# Mutating a minibinder against a Campylobacter upsaliensis plasmid mobilization protein

The target was a plasmid mobilization protein from Campylobacter upsaliensis, or possibly one domain of it.

Target sequence: MMKKINENEKKIIKKNIRFTPGEYSEIQKKAKELKMNFSQFVIFATLNKKSSSKKIPLFKELITQIAGTSNNLNQITRICNTQKSLNAHIVSNLILAINDLQEKIQIITKELNK

Starting binder sequence: SSRARREERRLRREIRELAPANGRLVDEALRLIRRRVSSEGSPEIAPEIISTLRDIVSVLAPLVAALRRLEEVEERSS

Backbone model:
Amino acid sequence: MMKKINENEKKIIKKNIRFTPGEYSEIQKKAKELKMNFSQFVIFATLNKKSSSKKIPLFKELITQIAGTSNNLNQITRICNTQKSLNAHIVSNLILAINDLQEKIQIITKELNK
Amino acid sequence: SSRARREERRLRREIRELAPANGRLVDEALRLIRRRVSSEGSPEIAPEIISTLRDIVSVLAPLVAALRRLEEVEERSS
């Protein structure tokens, strides 16, 4: 449940905040997805800080990355099995994908144990 | 809800089992690949490397599913 803002209360306090171009673009994108203006989204996200809110965005990104690596690994494995060969490029891609996977799983496991 | 909390505990337990299992398979795969590259100039792949990679994918599928489900449960419980 979102924390409600008093609709009758005027916003009278102004604060200047600096953003990098990347931060600004990301925040605007998220605000647009929720049909909020920039200020509404920032206030919403800050006031509705569930412990899992920061975990949810990171968790979603990590899950998507792991699923992508799993699909990539499956495709590489099928190519290796069909070709019966392991050239240097395939080896490099396998090692990079497997190491990336292990790292991401360790991050998620650490988050779950908190 | 109590149903959501029970499902969350089940999913967390499942992930705690699958993640180390996947990690052990990853370690074995890396060992096999590196040994093959170091000791042979041939590009042929050993069946044990293929089998281990397939095991990784097969363990990874339920792990990803459990993670996605846990995310859904946590979003709805807030």

None of these binders was made or assayed, so every structure and binding effect is a computed prediction.

Round 1. The binder mutations E71R and E75Q, late in helix 2, were predicted to diminish binding sharply. E71 had rested against target K60 and I63, and E75 against target I56, but the variant could not be placed reliably on the target. Losing two negative charges and adding a positive one near a lysine may have been unfavorable. The starting design remained the running best.

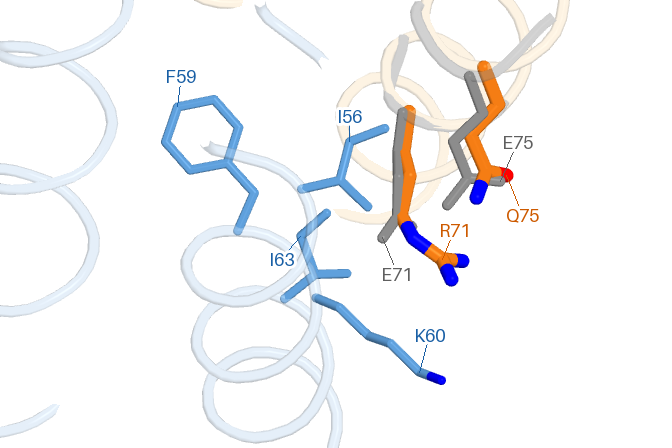
E71R and E75Q beside target I56, F59, K60 and I63, with old side chains in gray, new ones in orange and target residues in blue. The close-ups each come from a single predicted structure, whose polar contacts are dashed; the text goes by what most predictions agree on, which may be fewer bonds.

Round 2. Combining E44W in the binder's loop with V57D in helix 2 was predicted to diminish binding greatly. E44 had only grazed target K84, S85 and L86, while V57 had packed against target L73 and N74. No dependable binding mode emerged. Burying a charged aspartate was a plausible cause, though the tryptophan could have contributed.

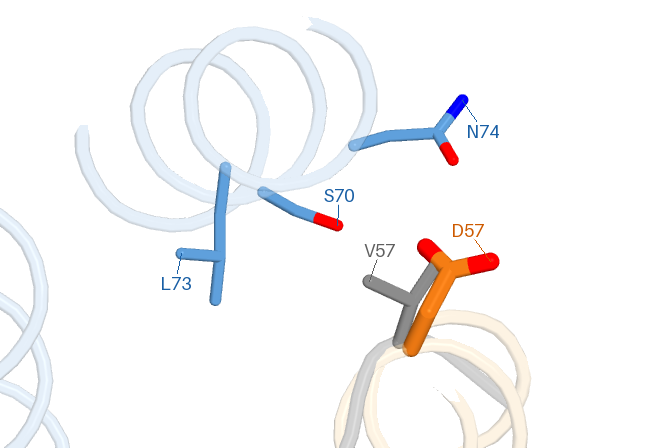
V57D with target S70, L73 and N74.

Round 3. L53M and E71W, both in helix 2, were predicted to diminish binding severely. L53 had sat against target T77 and L94, and E71 against target K60 and I63. Either a flexible methionine or a bulky tryptophan might have fitted poorly, but the modelled complex was too uncertain to show which.

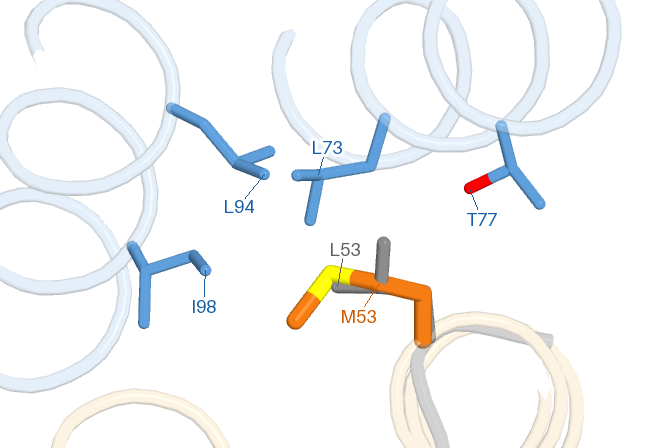
L53M among target L73, T77, L94 and I98.

Round 4. With L67E and E75D in helix 2, predicted binding diminished steeply. L67 had contacted target I63 and I108, and E75 target I56; the variant had no convincing placement. A carboxylate between two isoleucines would probably be costly, although the shorter acid at position 75 could not be ruled out.

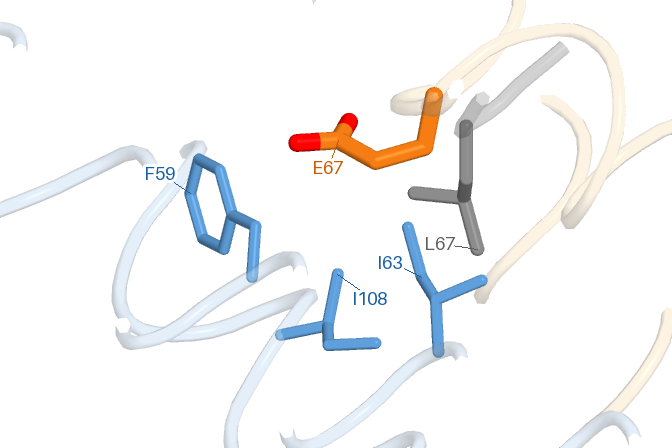
L67E near target F59, I63 and I108.

Round 5. L30F in helix 1 and I49M in helix 2 were predicted to diminish binding. F30 kept the leucine's contacts with target I95 and I98 and added N99, while position 49 still only brushed target L86. Elsewhere, binder V37 lost target V91 and binder I50 lost target C80, suggesting that accommodating the new side chains disturbed other packing.

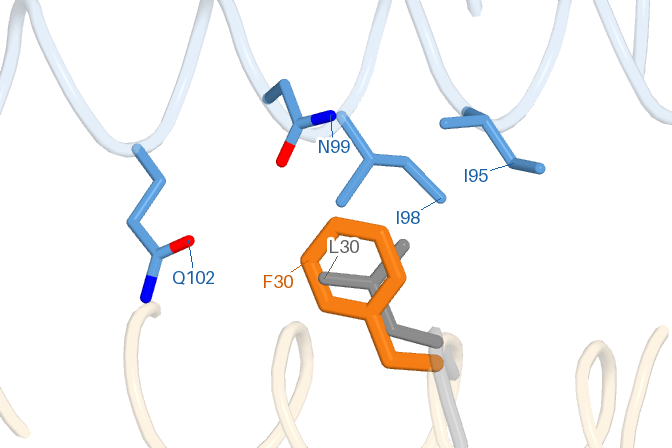
L30F alongside target I95, I98, N99 and Q102.

Round 6. The helix 1 pair N22Y and G23D was predicted to boost binding. N22 had packed only against target I105, whereas Y22 covered target L101, Q102 and I105 and hydrogen-bonded to the backbone of I98. G23 had lacked a steady contact, but D23 hydrogen-bonded to target Q102. The broad ring and new polar links apparently outweighed the loss of packing from binder I56 and V57 to target L73, and from binder R68 to target I63. This variant became the running best.

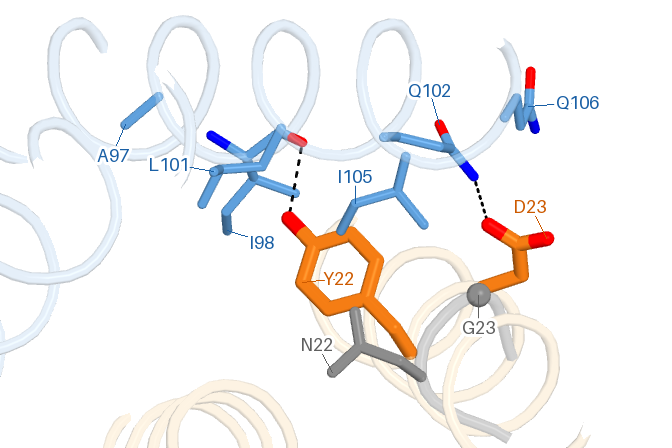
N22Y and G23D with target I98, L101, Q102 and I105.

Round 7. V57T and E71Y in helix 2 were predicted to leave binding about the same. T57, close to valine in shape, retained target N74 and picked up L73. Y71 stayed against target K60 and traded target I63 for I56, so an acid seemed dispensable there. Neither mutation was kept.

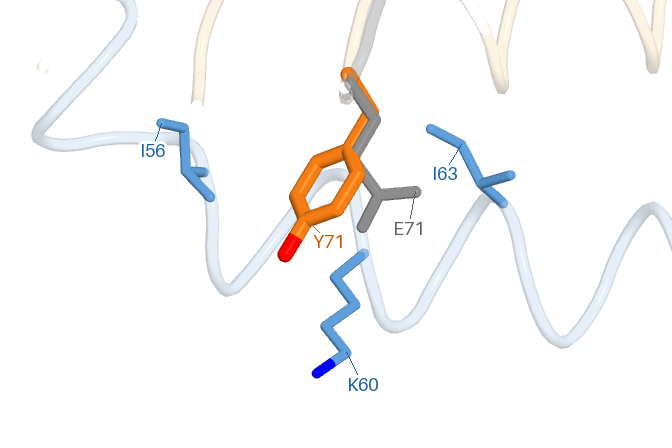
E71Y beside target I56, K60 and I63.

Round 8. S77A, near the binder's C terminus, made no appreciable difference to predicted binding. Neither serine nor alanine touched the target consistently, which probably explained the indifference. The running best was unchanged.

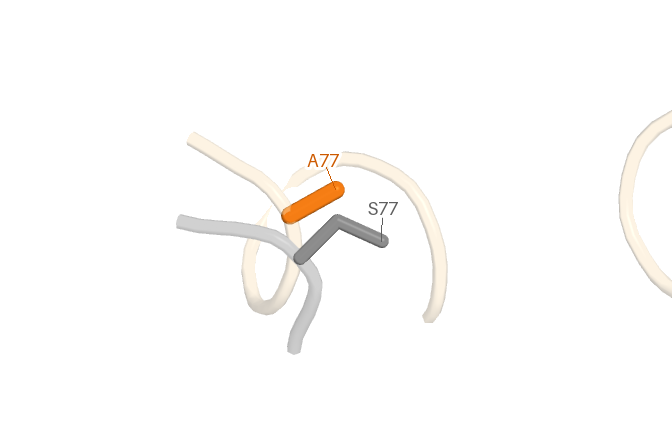
S77A, with no target residue close enough to be drawn.

Round 9. Y22Q in helix 1, together with E75Q in helix 2, was predicted to diminish binding. Q22 held on to target I105 but lost the tyrosine's packing with L101 and Q102 and its hydrogen bond to I98. Q75 gave up the salt bridge that E75 made with target K60 in the running best. Either loss could have mattered, and renewed contact of binder I56 and V57 with target L73 evidently did not compensate.

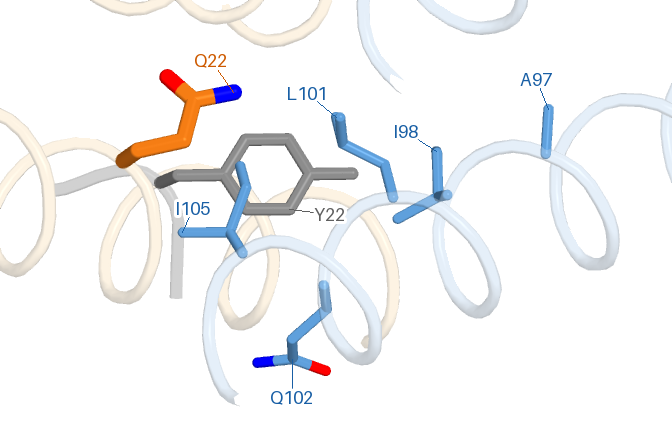
Y22Q facing target I98, L101, Q102 and I105.

Round 10. L60G and L63A, midway along helix 2, were predicted to diminish binding drastically. L60 had lain against target S70 and L101, and L63 against target I105. The variant found no well-defined position on the target. Trimming both leucines likely left a hollow in the interface, and glycine may also have loosened the helix.

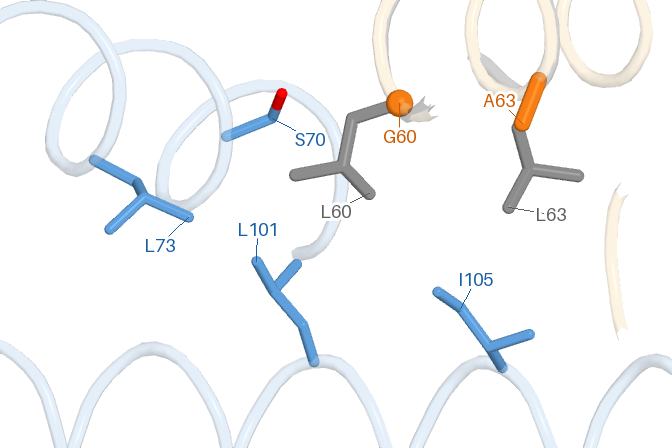
L60G and L63A, laid onto the earlier design's pose, with target S70, L73, L101 and I105.

Round 11. Predicted binding diminished greatly with L53H and L70Y in helix 2. L53 had met target T77 and L94, and L70 had met target L112, but no trustworthy complex was obtained with their replacements. Rigid, more polar rings may have suited one or both leucine sites badly.

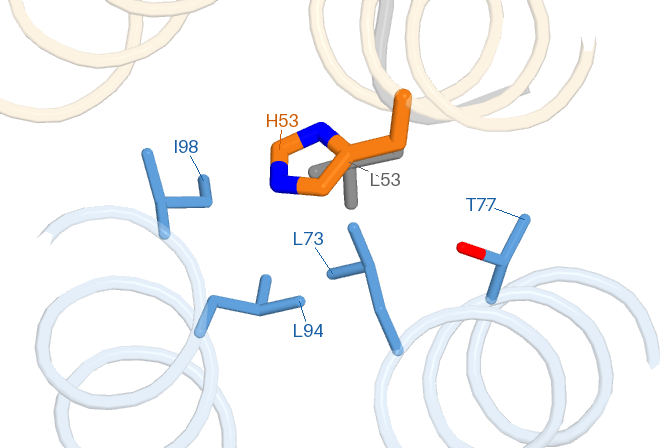
L53H among target L73, T77, L94 and I98.

Round 12. I15L in helix 1 and E74L in helix 2 left predicted binding essentially unchanged. Packing between position 15 and target L112 faded to a light touch, while position 74 shifted from target I56 to F59. These changes may have been minor or may have offset each other, and neither was carried forward.

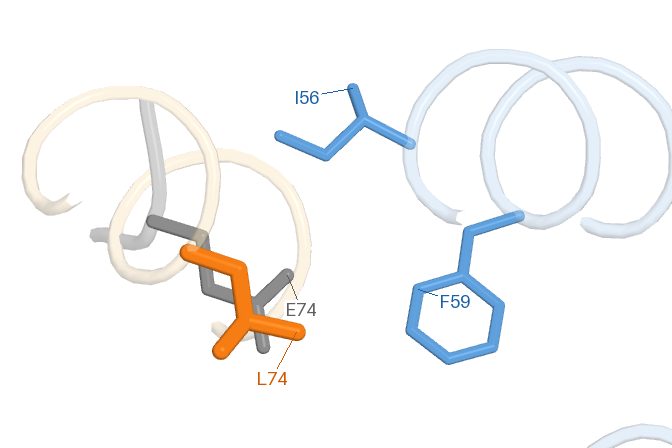
E74L near target I56 and F59.

Round 13. A29L in helix 1 and R54F in helix 2 were together predicted to boost binding. A29 had scarcely reached target I98, and R54 had only skimmed target T77 and N81; their replacements packed against those same residues. Added nonpolar surface probably filled out loose parts of the interface, though the share of each mutation was unknown. Both entered the running best.

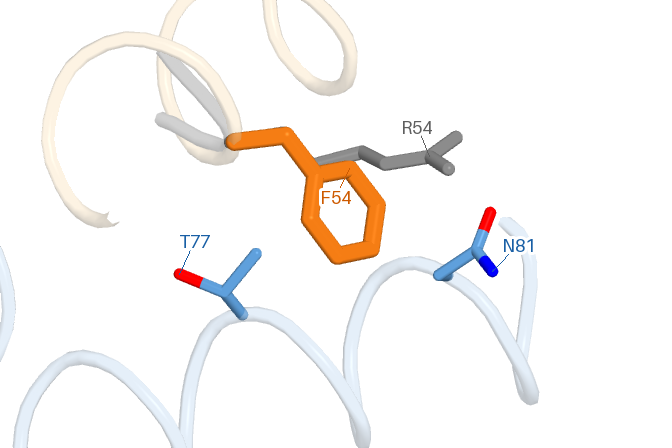
R54F with target T77 and N81.

Round 14. The single mutation R36Y, late in helix 1, was predicted to boost binding. Like the arginine, Y36 leaned on L86 in a target loop, but it also hydrogen-bonded to that residue's backbone. Tyrosine seemed to suit a spot offering both a nonpolar side chain and an accessible backbone. Binder I33 gained contact with target I95, and packing against target K84 passed from binder I45 to I50. The mutation was carried forward.

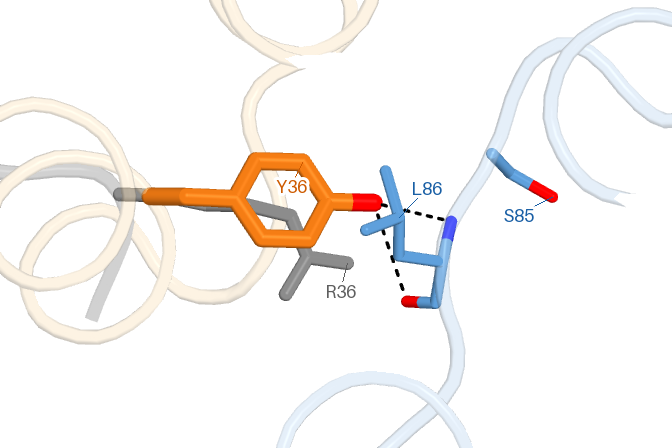
R36Y beside target S85 and L86.

Round 15. In helix 2, L53V and E74L were predicted to diminish binding. V53 kept target T77 and L94 and added L73, which binder V57 also regained. Position 74, without a steady partner in the running best, now grazed target F59. These contacts did not explain the decline. Since E74L had been tolerated in round 12, the shorter, less helix-friendly valine was the likelier cause.

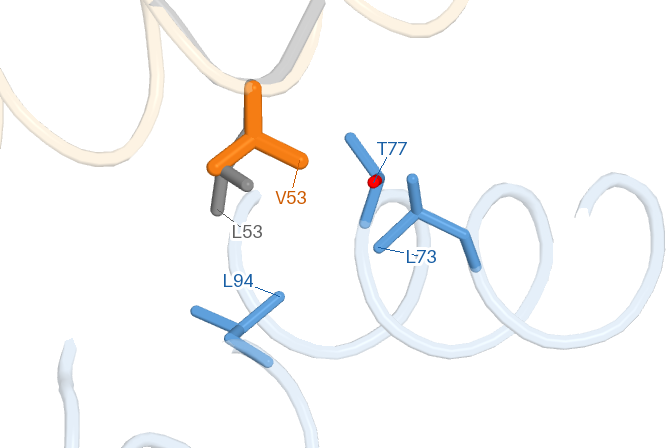
L53V with target L73, T77 and L94, the old binder laid onto the new pose.

Round 16. Pairing Y22G in helix 1 with E74L in helix 2 was predicted to diminish binding. Glycine lost all the tyrosine's contacts with target I98, L101, Q102 and I105, while L74 gained only glancing contact with target I56 and F59. Binder D23 acquired a hydrogen bond to target Q106, and binder V26 and D27 engaged target Q102, but these apparently could not replace the ring. As in round 9, losing Y22 was the suspected cause, though it was not isolated.

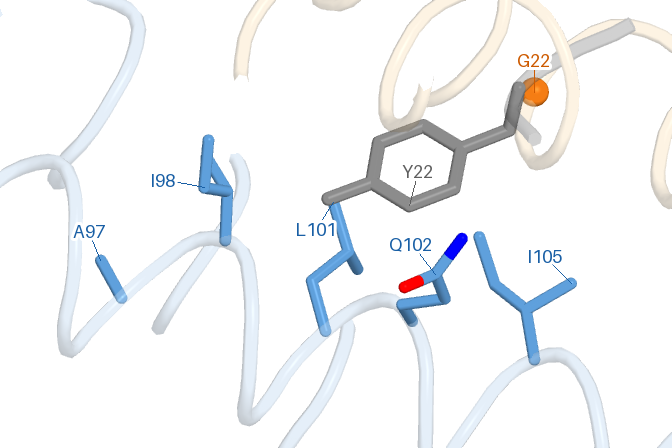
Y22G facing target I98, L101, Q102 and I105.

Round 17. R16L in helix 1 was predicted to keep binding roughly level. The arginine's hydrogen bond to target N113 gave way to packing against target T109, L112 and N113, and binder L67 gained target I66. The exchange appeared to be even, and the mutation was not kept.

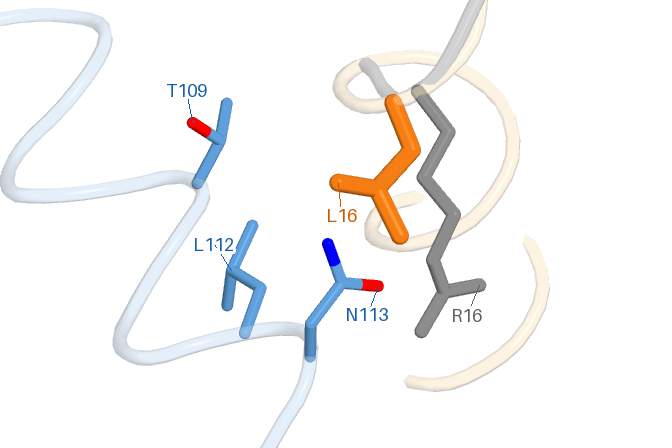
R16L alongside target T109, L112 and N113.

The overall best design came from round 14 and carried N22Y, G23D, A29L, R36Y and R54F. Together these were predicted to boost binding greatly over the start, and the interface was modelled with confidence.

Final binder sequence: SSRARREERRLRREIRELAPAYDRLVDELLRLIRRYVSSEGSPEIAPEIISTLFDIVSVLAPLVAALRRLEEVEERSS

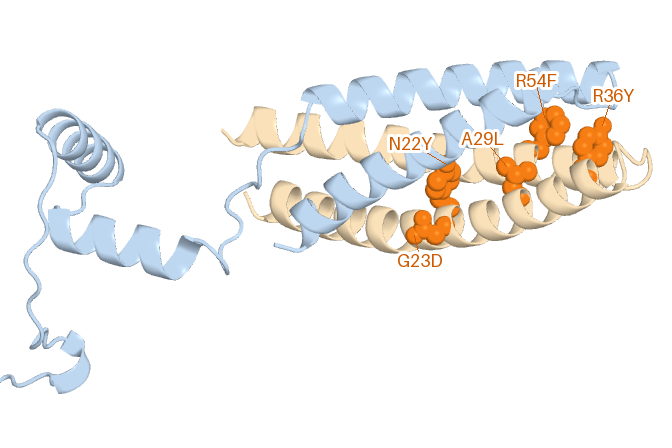
The whole final complex, with the target in pale blue, the binder in pale orange and side chains that differ from the start as orange spheres.

The predictions favored a nonpolar binder face along the target's helices. On helix 2, binder L53, L60, L63, L67 and L70 met target I63, L94, L101, I105, I108 and L112. Every variant that replaced any of these leucines fared worse, though each carried two mutations. On helix 1, the predictions favored tyrosines at 22 and 36, each combining packing with a hydrogen bond to the target backbone, at I98 and L86 respectively. Binder D23 added a polar link to target Q102, while L29 and F54 jointly extended the packing onto target I98, T77 and N81.

There was latitude for leucine at binder positions 15, 16 and 74, threonine at 57, tyrosine at 71 and alanine at 77. Subject to the ambiguity of paired mutations, the predictions argued against acids at 57 or 67, arginine at 71, phenylalanine at 30, shrinking the helix 2 leucines or swapping them for polar rings, and giving up the tyrosine at 22.